Mutations in a minibinder modeled against a DUF1249 domain-containing protein

The target was a DUF1249 domain-containing protein from Gammaproteobacteria.

Target sequence: MLNLVRPINKSFCLQVLCEENYTRLSRLIPKITEGDFNSIAVDSQVIATGPFTYTVYFQHAHTSKEATKSRFKCRVYLDTKSVEVIHIDEHVSSGQQQNLSPKEILNNKWAINYFFEKWLTFLLSFADEHSRQQTINA

Starting binder sequence: GAELIYYEDDFVIRVYLGPVDSDGYRRLKIEITDENGNEETLRYRYDASKTLSEVLSMYSDDINRVMEELRQ

Predicted complex (target, then binder):
């Protein structure tokens, strides 16, 4: 009998998502690879620094919309070029309970990192709108 | 290096990355722990130009085999 066992899909897909989010984040924070979190669109508060990692709170600069008010506590991995959300302030996805099974933890990590992807995508579209205003003279 | 934690089924998979050596490779340690605390360790050396997701995919058969062995 031929048994095709699917590999670890959800955990590896989570890593792909975190790598894609790092790419999205690097478009908003252009010198992130140098550990410089300066950005027009994103406010950053570095909480902890390791040799190749940062723990950083990210928030939309000058928040003007409810959808962008979330504050994301993230681990930024410079050596693997990935970013993982640890926690979202304001409980947008409420997955912070301690007694979770590994499966429940994975599902929660998916939810908060997927929300982060949507948040980054929104900020990128907002930044694109500002770039297109270069034809507008004030 | 980085320490990353993955969750699959009832396992916790901890991934530790060493520094990139002069040849452009880095050491990789993968600790796979079941719900009862039984643990197995896998160690690899990989080309640091590869993404971590590529590397995890490359060794996924080994990781799956260890998880199956731990369930016995």

All structures were computed rather than measured, so every effect on binding described here is a prediction drawn from models.

The first mutant changed binder Glu8 to Ile and ranked lower than the starting design. Glu8, in the binder's first strand, had rested against target Ile8 and hydrogen bonded to both the backbone and side chain of target Ser11. An isoleucine side chain cannot form such bonds, which may explain why the mutant could not be placed reliably on the target.

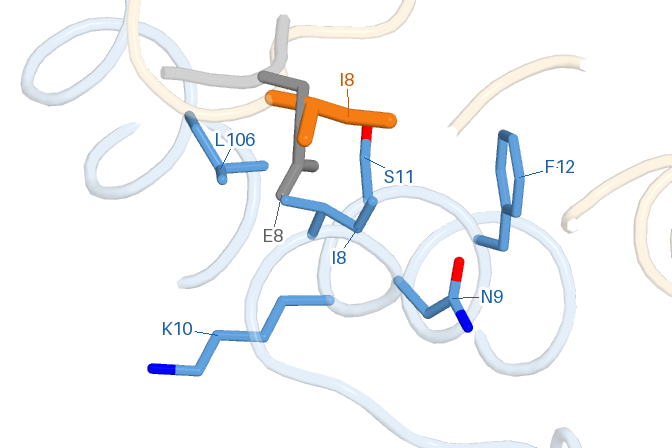
Binder Glu8 to Ile near target Ile8, Asn9 and Ser11, with the old side chain in gray, the new one in orange and target residues in blue. Only one of the repeated predictions is pictured each time, with dashes for its possible hydrogen bonds; the text goes by what most predictions agree on, which may be fewer bonds.

Mutating binder Arg26 to Tyr made predicted binding far weaker. From the third strand, the arginine had formed a salt bridge with target Asp79 and a hydrogen bond to its backbone. The mutant's binding mode was uncertain, plausibly because a neutral, rigid ring could not replace a flexible positive group beside this acidic loop residue.

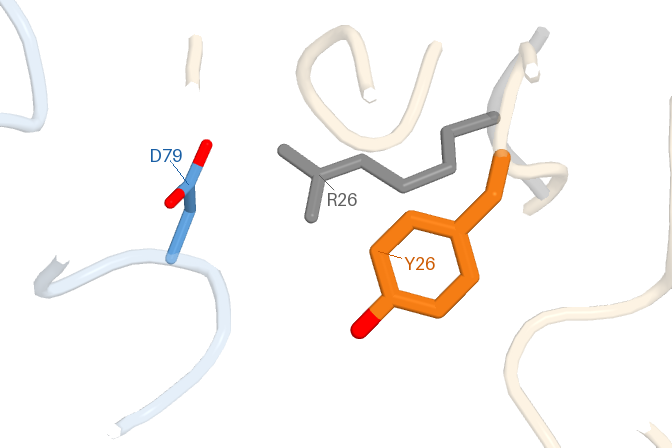
Binder Arg26 to Tyr, laid onto the earlier design's pose, with target Asp79.

With binder Ala2 changed to Lys, the design ranked lower. Ala2, early in the first strand, had hydrogen bonded to target Asp79 through its own backbone. Although lysine might seem a natural partner for aspartate, no dependable complex emerged, suggesting that a long side chain fitted poorly here.

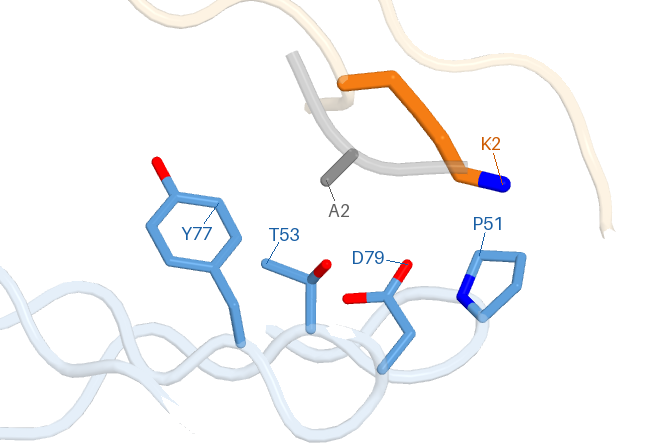
Binder Ala2 to Lys, with target Tyr77 and Asp79.

The binder mutation Tyr7 to Ser caused a large drop in rank. This first-strand tyrosine had lain against Pro102, Ile105 and Lys109 of a target helix, while its backbone bonded to target Ser11. Serine is much too small to cover that patch, and the lost packing probably explained why the model could not settle on a complex.

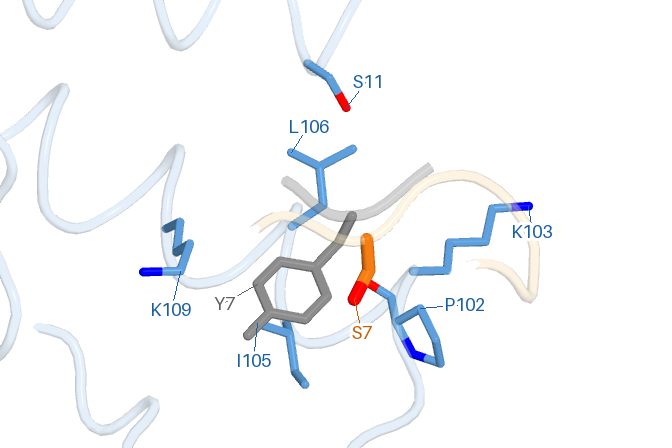
Binder Tyr7 to Ser, laid onto the earlier design's pose, with target Ser11, Pro102, Ile105 and Lys109.

Predicted binding was weaker when binder Phe11 became Leu, and the mutant's placement was uncertain. Phe11, in the second strand, had only grazed target Pro102, so direct contacts did not explain the result. The ring may instead have supported the binder's own fold.

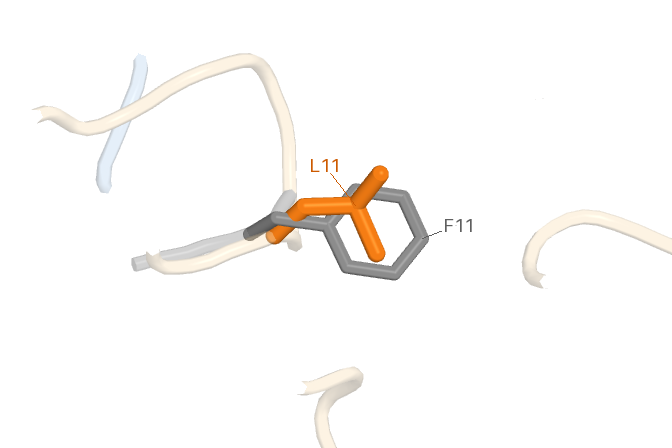
Binder Phe11 to Leu, with no target residue close enough to be drawn.

Binder Glu8 to Leu ranked lower than the starting design. Like isoleucine, leucine offered a hydrocarbon surface in place of the group that had hydrogen bonded to target Ser11, and again no reliable arrangement was found. The similar results for two differently shaped side chains pointed to lost polarity as the likely cause.

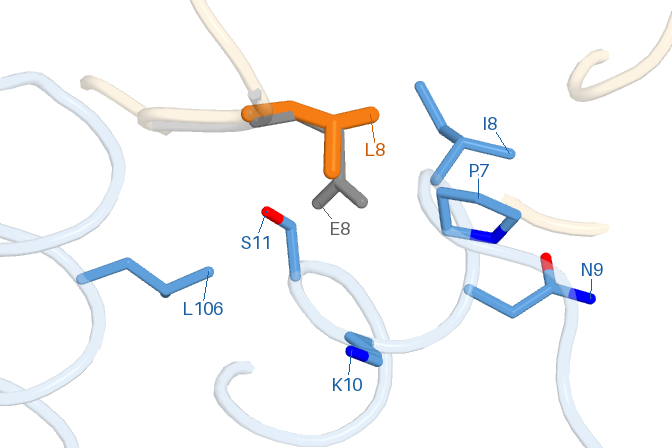
Binder Glu8 to Leu, with target Ile8, Asn9 and Ser11.

Changing binder Glu8 to Gln left the rank about the same. Glutamine gave up the contacts with target Ile8 and Ser11, but touched and hydrogen bonded to target Asn9, while binder Ile63 gained contact with target Phe12. The position thus appeared to need a hydrogen-bonding side chain more than a negative charge. The mutation was not kept.

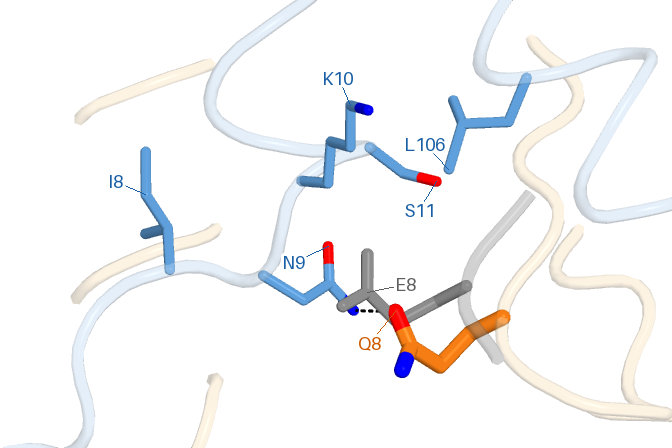
Binder Glu8 to Gln, with target Ile8, Asn9 and Ser11.

The mutant carrying binder Phe11 to Ile ranked lower and had no well-defined position on the target. The slight contact between Phe11 and target Pro102 again offered little explanation. With leucine and isoleucine both falling short, the size or flatness of the ring seemed to matter beyond hydrophobicity alone.

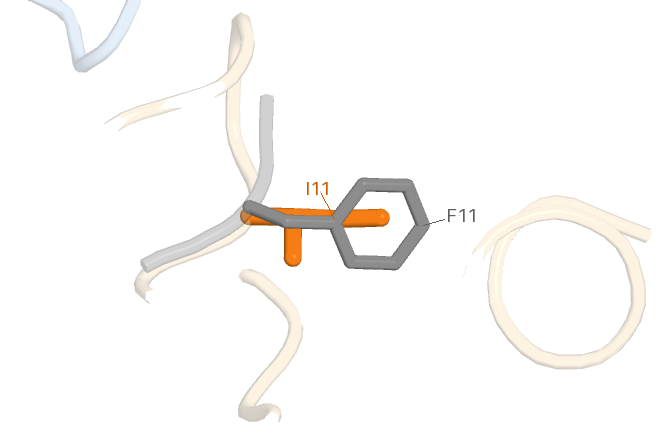
Binder Phe11 to Ile, laid onto the earlier design's pose, with no target residue close enough to be drawn.

Replacing binder Leu56 with Phe had little effect on predicted binding. Leu56, in the binder's helix, had leaned against target Phe12. The larger ring kept that contact and also reached target Gln15, but binder Leu52 lost contact with target Thr80. The gain and loss may have offset each other, and leucine was retained.

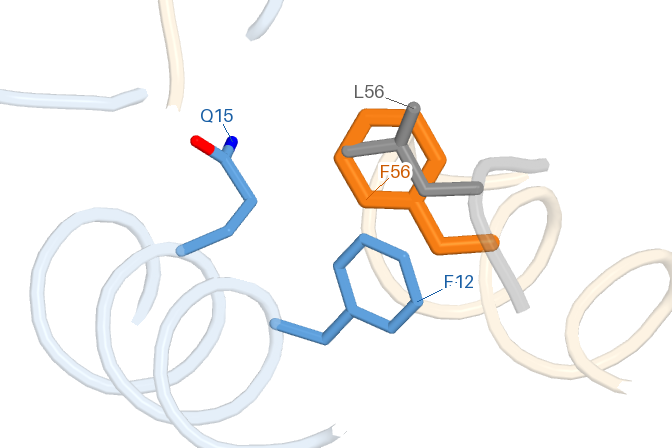
Binder Leu56 to Phe, with target Phe12 and Gln15.

Binder Ala2 to Phe gave weaker predicted binding. Alanine's backbone hydrogen bond to target Asp79 could not be confirmed in the mutant, whose docking was unreliable. Together with the lysine result, this suggested limited room for a large side chain at this end of the strand.

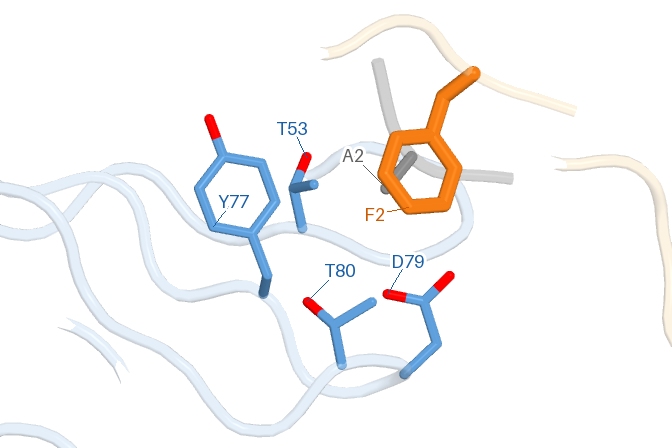
Binder Ala2 to Phe, with target Thr53, Tyr77, Asp79 and Thr80.

When binder Thr51 was mutated to Asn, the rank was essentially unchanged. Either residue at this loop position only brushed target Glu19, consistent with a peripheral role. Elsewhere, binder Glu8 gained contact with target Asn9 and a hydrogen bond to the target Lys10 backbone, and binder Ile63 shifted from target Ile8 to Phe12. These rearrangements brought no net benefit, and the starting sequence remained the best design so far.

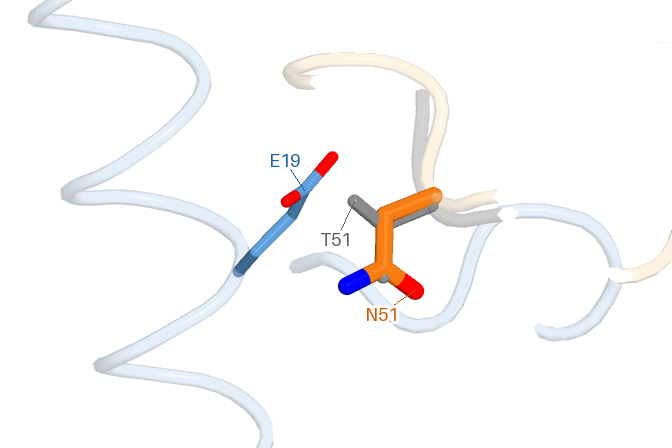
Binder Thr51 to Asn, with target Glu19.

Binder Arg26 to Glu ranked far lower, and the complex could not be modeled with confidence. The mutation removed the salt-bridge partner of target Asp79 and substituted a like charge. Repulsion may have contributed, but neutral tyrosine had also caused a large loss, so the missing arginine interactions were the simpler explanation.

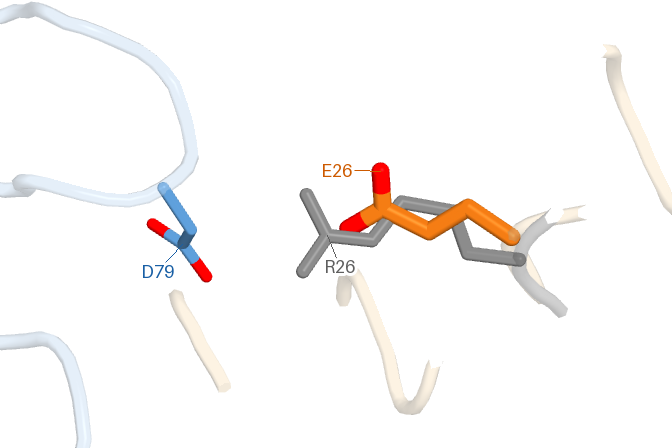
Binder Arg26 to Glu, laid onto the earlier design's pose, with target Asp79.

Predicted binding was stronger after binder Tyr6 was changed to Phe. The first-strand tyrosine had sat against target Ser11 and Gln15 and hydrogen bonded to Gln15. Phenylalanine lost the bond, but kept both packing contacts and added one with target Phe12. The ring, rather than the hydroxyl, was apparently the useful part, perhaps because a hydroxyl is costly to shield from water. This mutant became the best design so far.

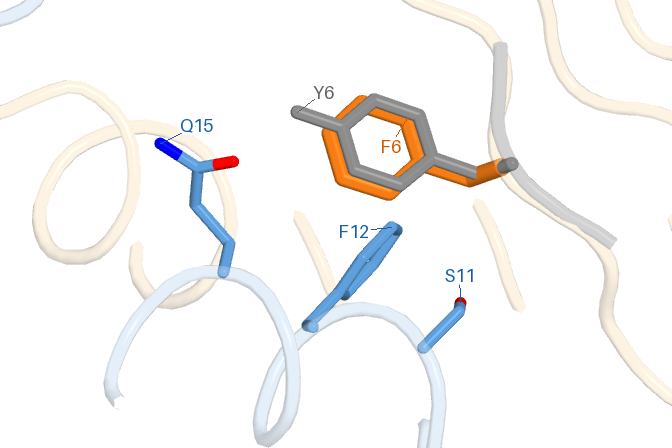
Binder Tyr6 to Phe, with target Ser11, Phe12 and Gln15.

Binder Phe11 to Leu, now made in the design containing Phe6, ranked far lower than that design. As before, Phe11 had scarcely reached target Pro102, yet its replacement left the binding mode unresolved. The repeated loss fitted an indirect role, possibly in holding the binder's strands in shape.

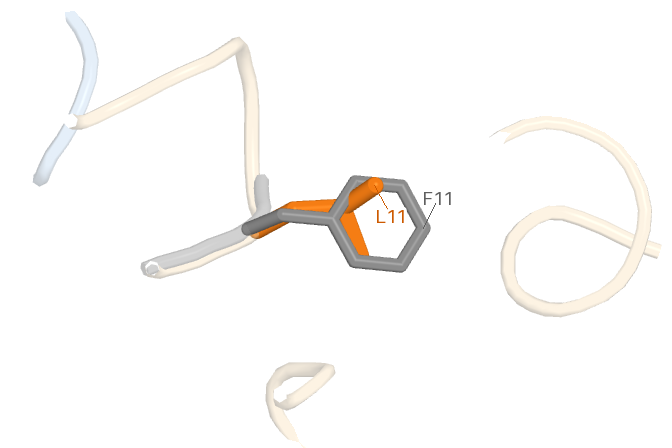
Binder Phe11 to Leu, with no target residue close enough to be drawn.

Mutating binder Asp10 to Glu produced a design that ranked higher. In the loop after the first strand, aspartate had made marginal contact with target Pro102 and Lys103, whereas glutamate only skimmed Pro102. Neighboring binder Asp9, however, now rested against target Lys103. The longer side chain may have let the loop settle differently, though its own contacts did not explain the gain. Glu10 was carried forward with Phe6.

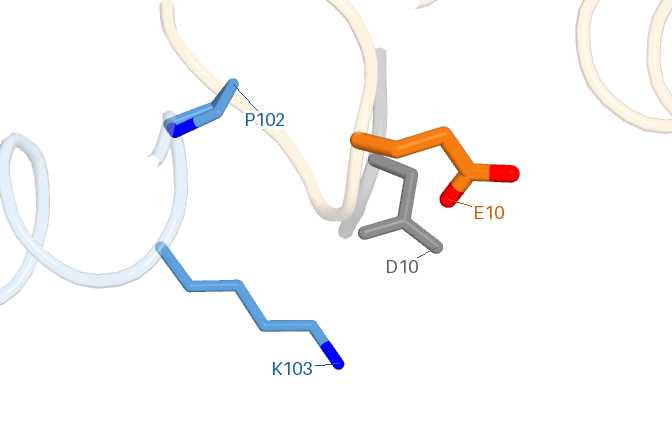
Binder Asp10 to Glu, with target Pro102 and Lys103.

The binder mutation Leu52 to Met ranked lower than the best design so far. At the start of the helix, leucine had touched target Thr80. Methionine kept this contact, reached target Gln15 and bonded through its backbone to target Glu19. Binder Arg26 also regained its salt bridge with target Asp79, absent from the parent model, and binder Ser60 met target Phe12, while binder Ser53 lost contact with target Gln15. These mostly added contacts did not account for the decline, although methionine's greater flexibility may have carried a cost.

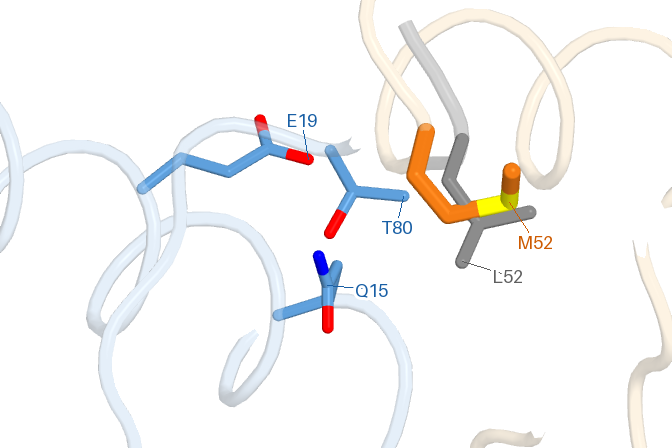
Binder Leu52 to Met, with target Gln15, Glu19 and Thr80.

With binder Ala2 mutated to Thr, predicted binding was stronger. Where alanine had offered only a backbone hydrogen bond to target Asp79, threonine fitted against target Tyr77 and Asp79 and bonded to Asp79 through its side chain. Binder Arg26 also gained packing and a salt bridge with that aspartate. A compact side chain bearing a methyl and a hydroxyl seemed to suit a site where lysine and phenylalanine had not. Thr2 joined Phe6 and Glu10 in the best design so far.

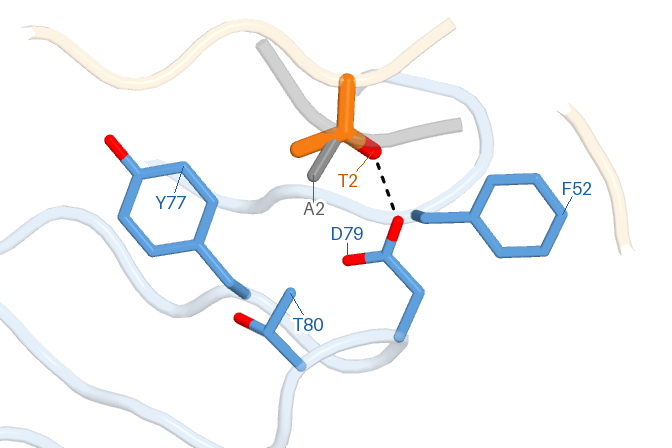
Binder Ala2 to Thr, with target Phe52, Tyr77, Asp79 and Thr80.

Binder Tyr7 to Leu made predicted binding far weaker. Tyrosine had spanned target Pro102, Ile105 and Lys109, but leucine reached only Ile105. Binder Leu4, Arg26 and Leu52 also lost their packing with target Tyr77, Asp79 and Thr80, respectively. Taken with the serine result, this suggested that the broad ring helped seat the whole binder.

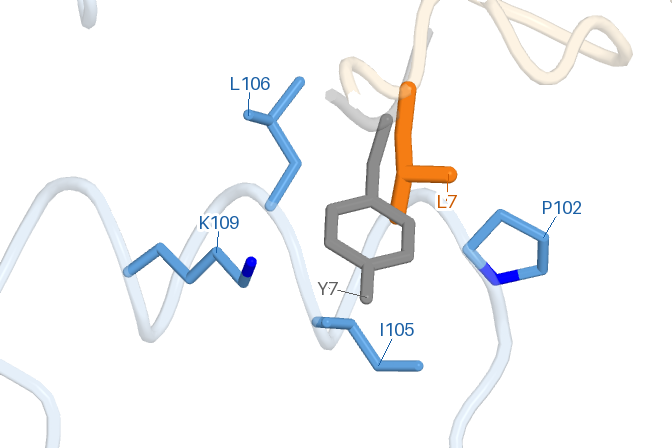
Binder Tyr7 to Leu, with target Pro102, Ile105 and Lys109.

Changing binder Asp9 to Glu left the design ranked about level with the best design so far. This loop aspartate had been only lightly in contact with target Pro102 and Lys103, and the glutamate formed a backbone-to-backbone hydrogen bond with Lys103. That bond did not involve the longer side chain and brought no evident advantage, so Asp9 stayed.

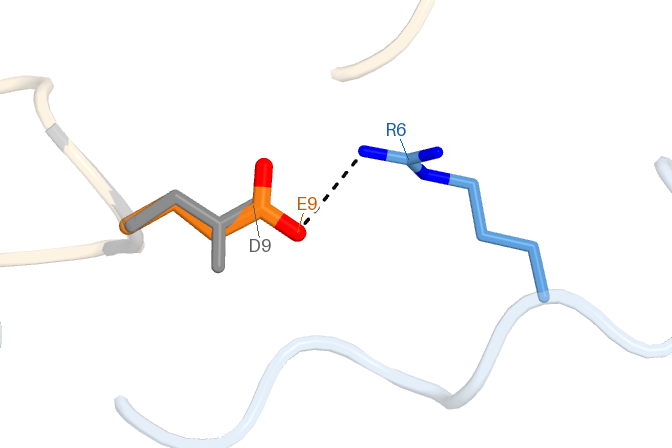
Binder Asp9 to Glu, with target Arg6.

The best design overall combined the binder mutations Ala2 to Thr, Tyr6 to Phe and Asp10 to Glu. It ranked far higher than the starting design, and its interface was predicted with confidence.

Final binder sequence: GTELIFYEDEFVIRVYLGPVDSDGYRRLKIEITDENGNEETLRYRYDASKTLSEVLSMYSDDINRVMEELRQ

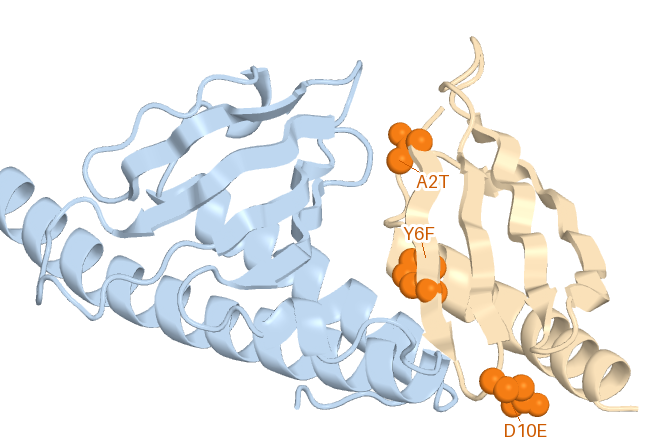
The final complex, with the target in pale blue, the binder in pale orange and the side chains that differ from the start as orange spheres.

For this target, the predictions favored an interface carried by the binder's first strand, Arg26 and one face of its helix. The preferred strand had a small hydrogen-bonding residue at position 2 beside target Tyr77 and Asp79, phenylalanine at position 6 against target Ser11 and Gln15, and tyrosine at position 7 across target Pro102, Ile105 and Lys109. Position 8 called for a polar side chain, glutamate or glutamine, near target Asn9 to Ser11, and position 26 for arginine paired with target Asp79. Glu10 and Phe11 were favored despite little direct contact.

In the helix, the models preferred leucine at position 52 beside target Thr80 and accepted leucine or phenylalanine at position 56 against target Phe12. Other contacts in the final model went untested by mutation: binder Leu4 with target Tyr77, binder Ser53 with target Gln15, Val16 and Glu19, binder Ile63 with target Phe12, and binder Asn64 with target Asn9. The predictions argued against large side chains at binder position 2, smaller nonaromatic ones at 7 or 11, hydrophobic ones at 8, methionine at 52, and loss of the positive charge at 26.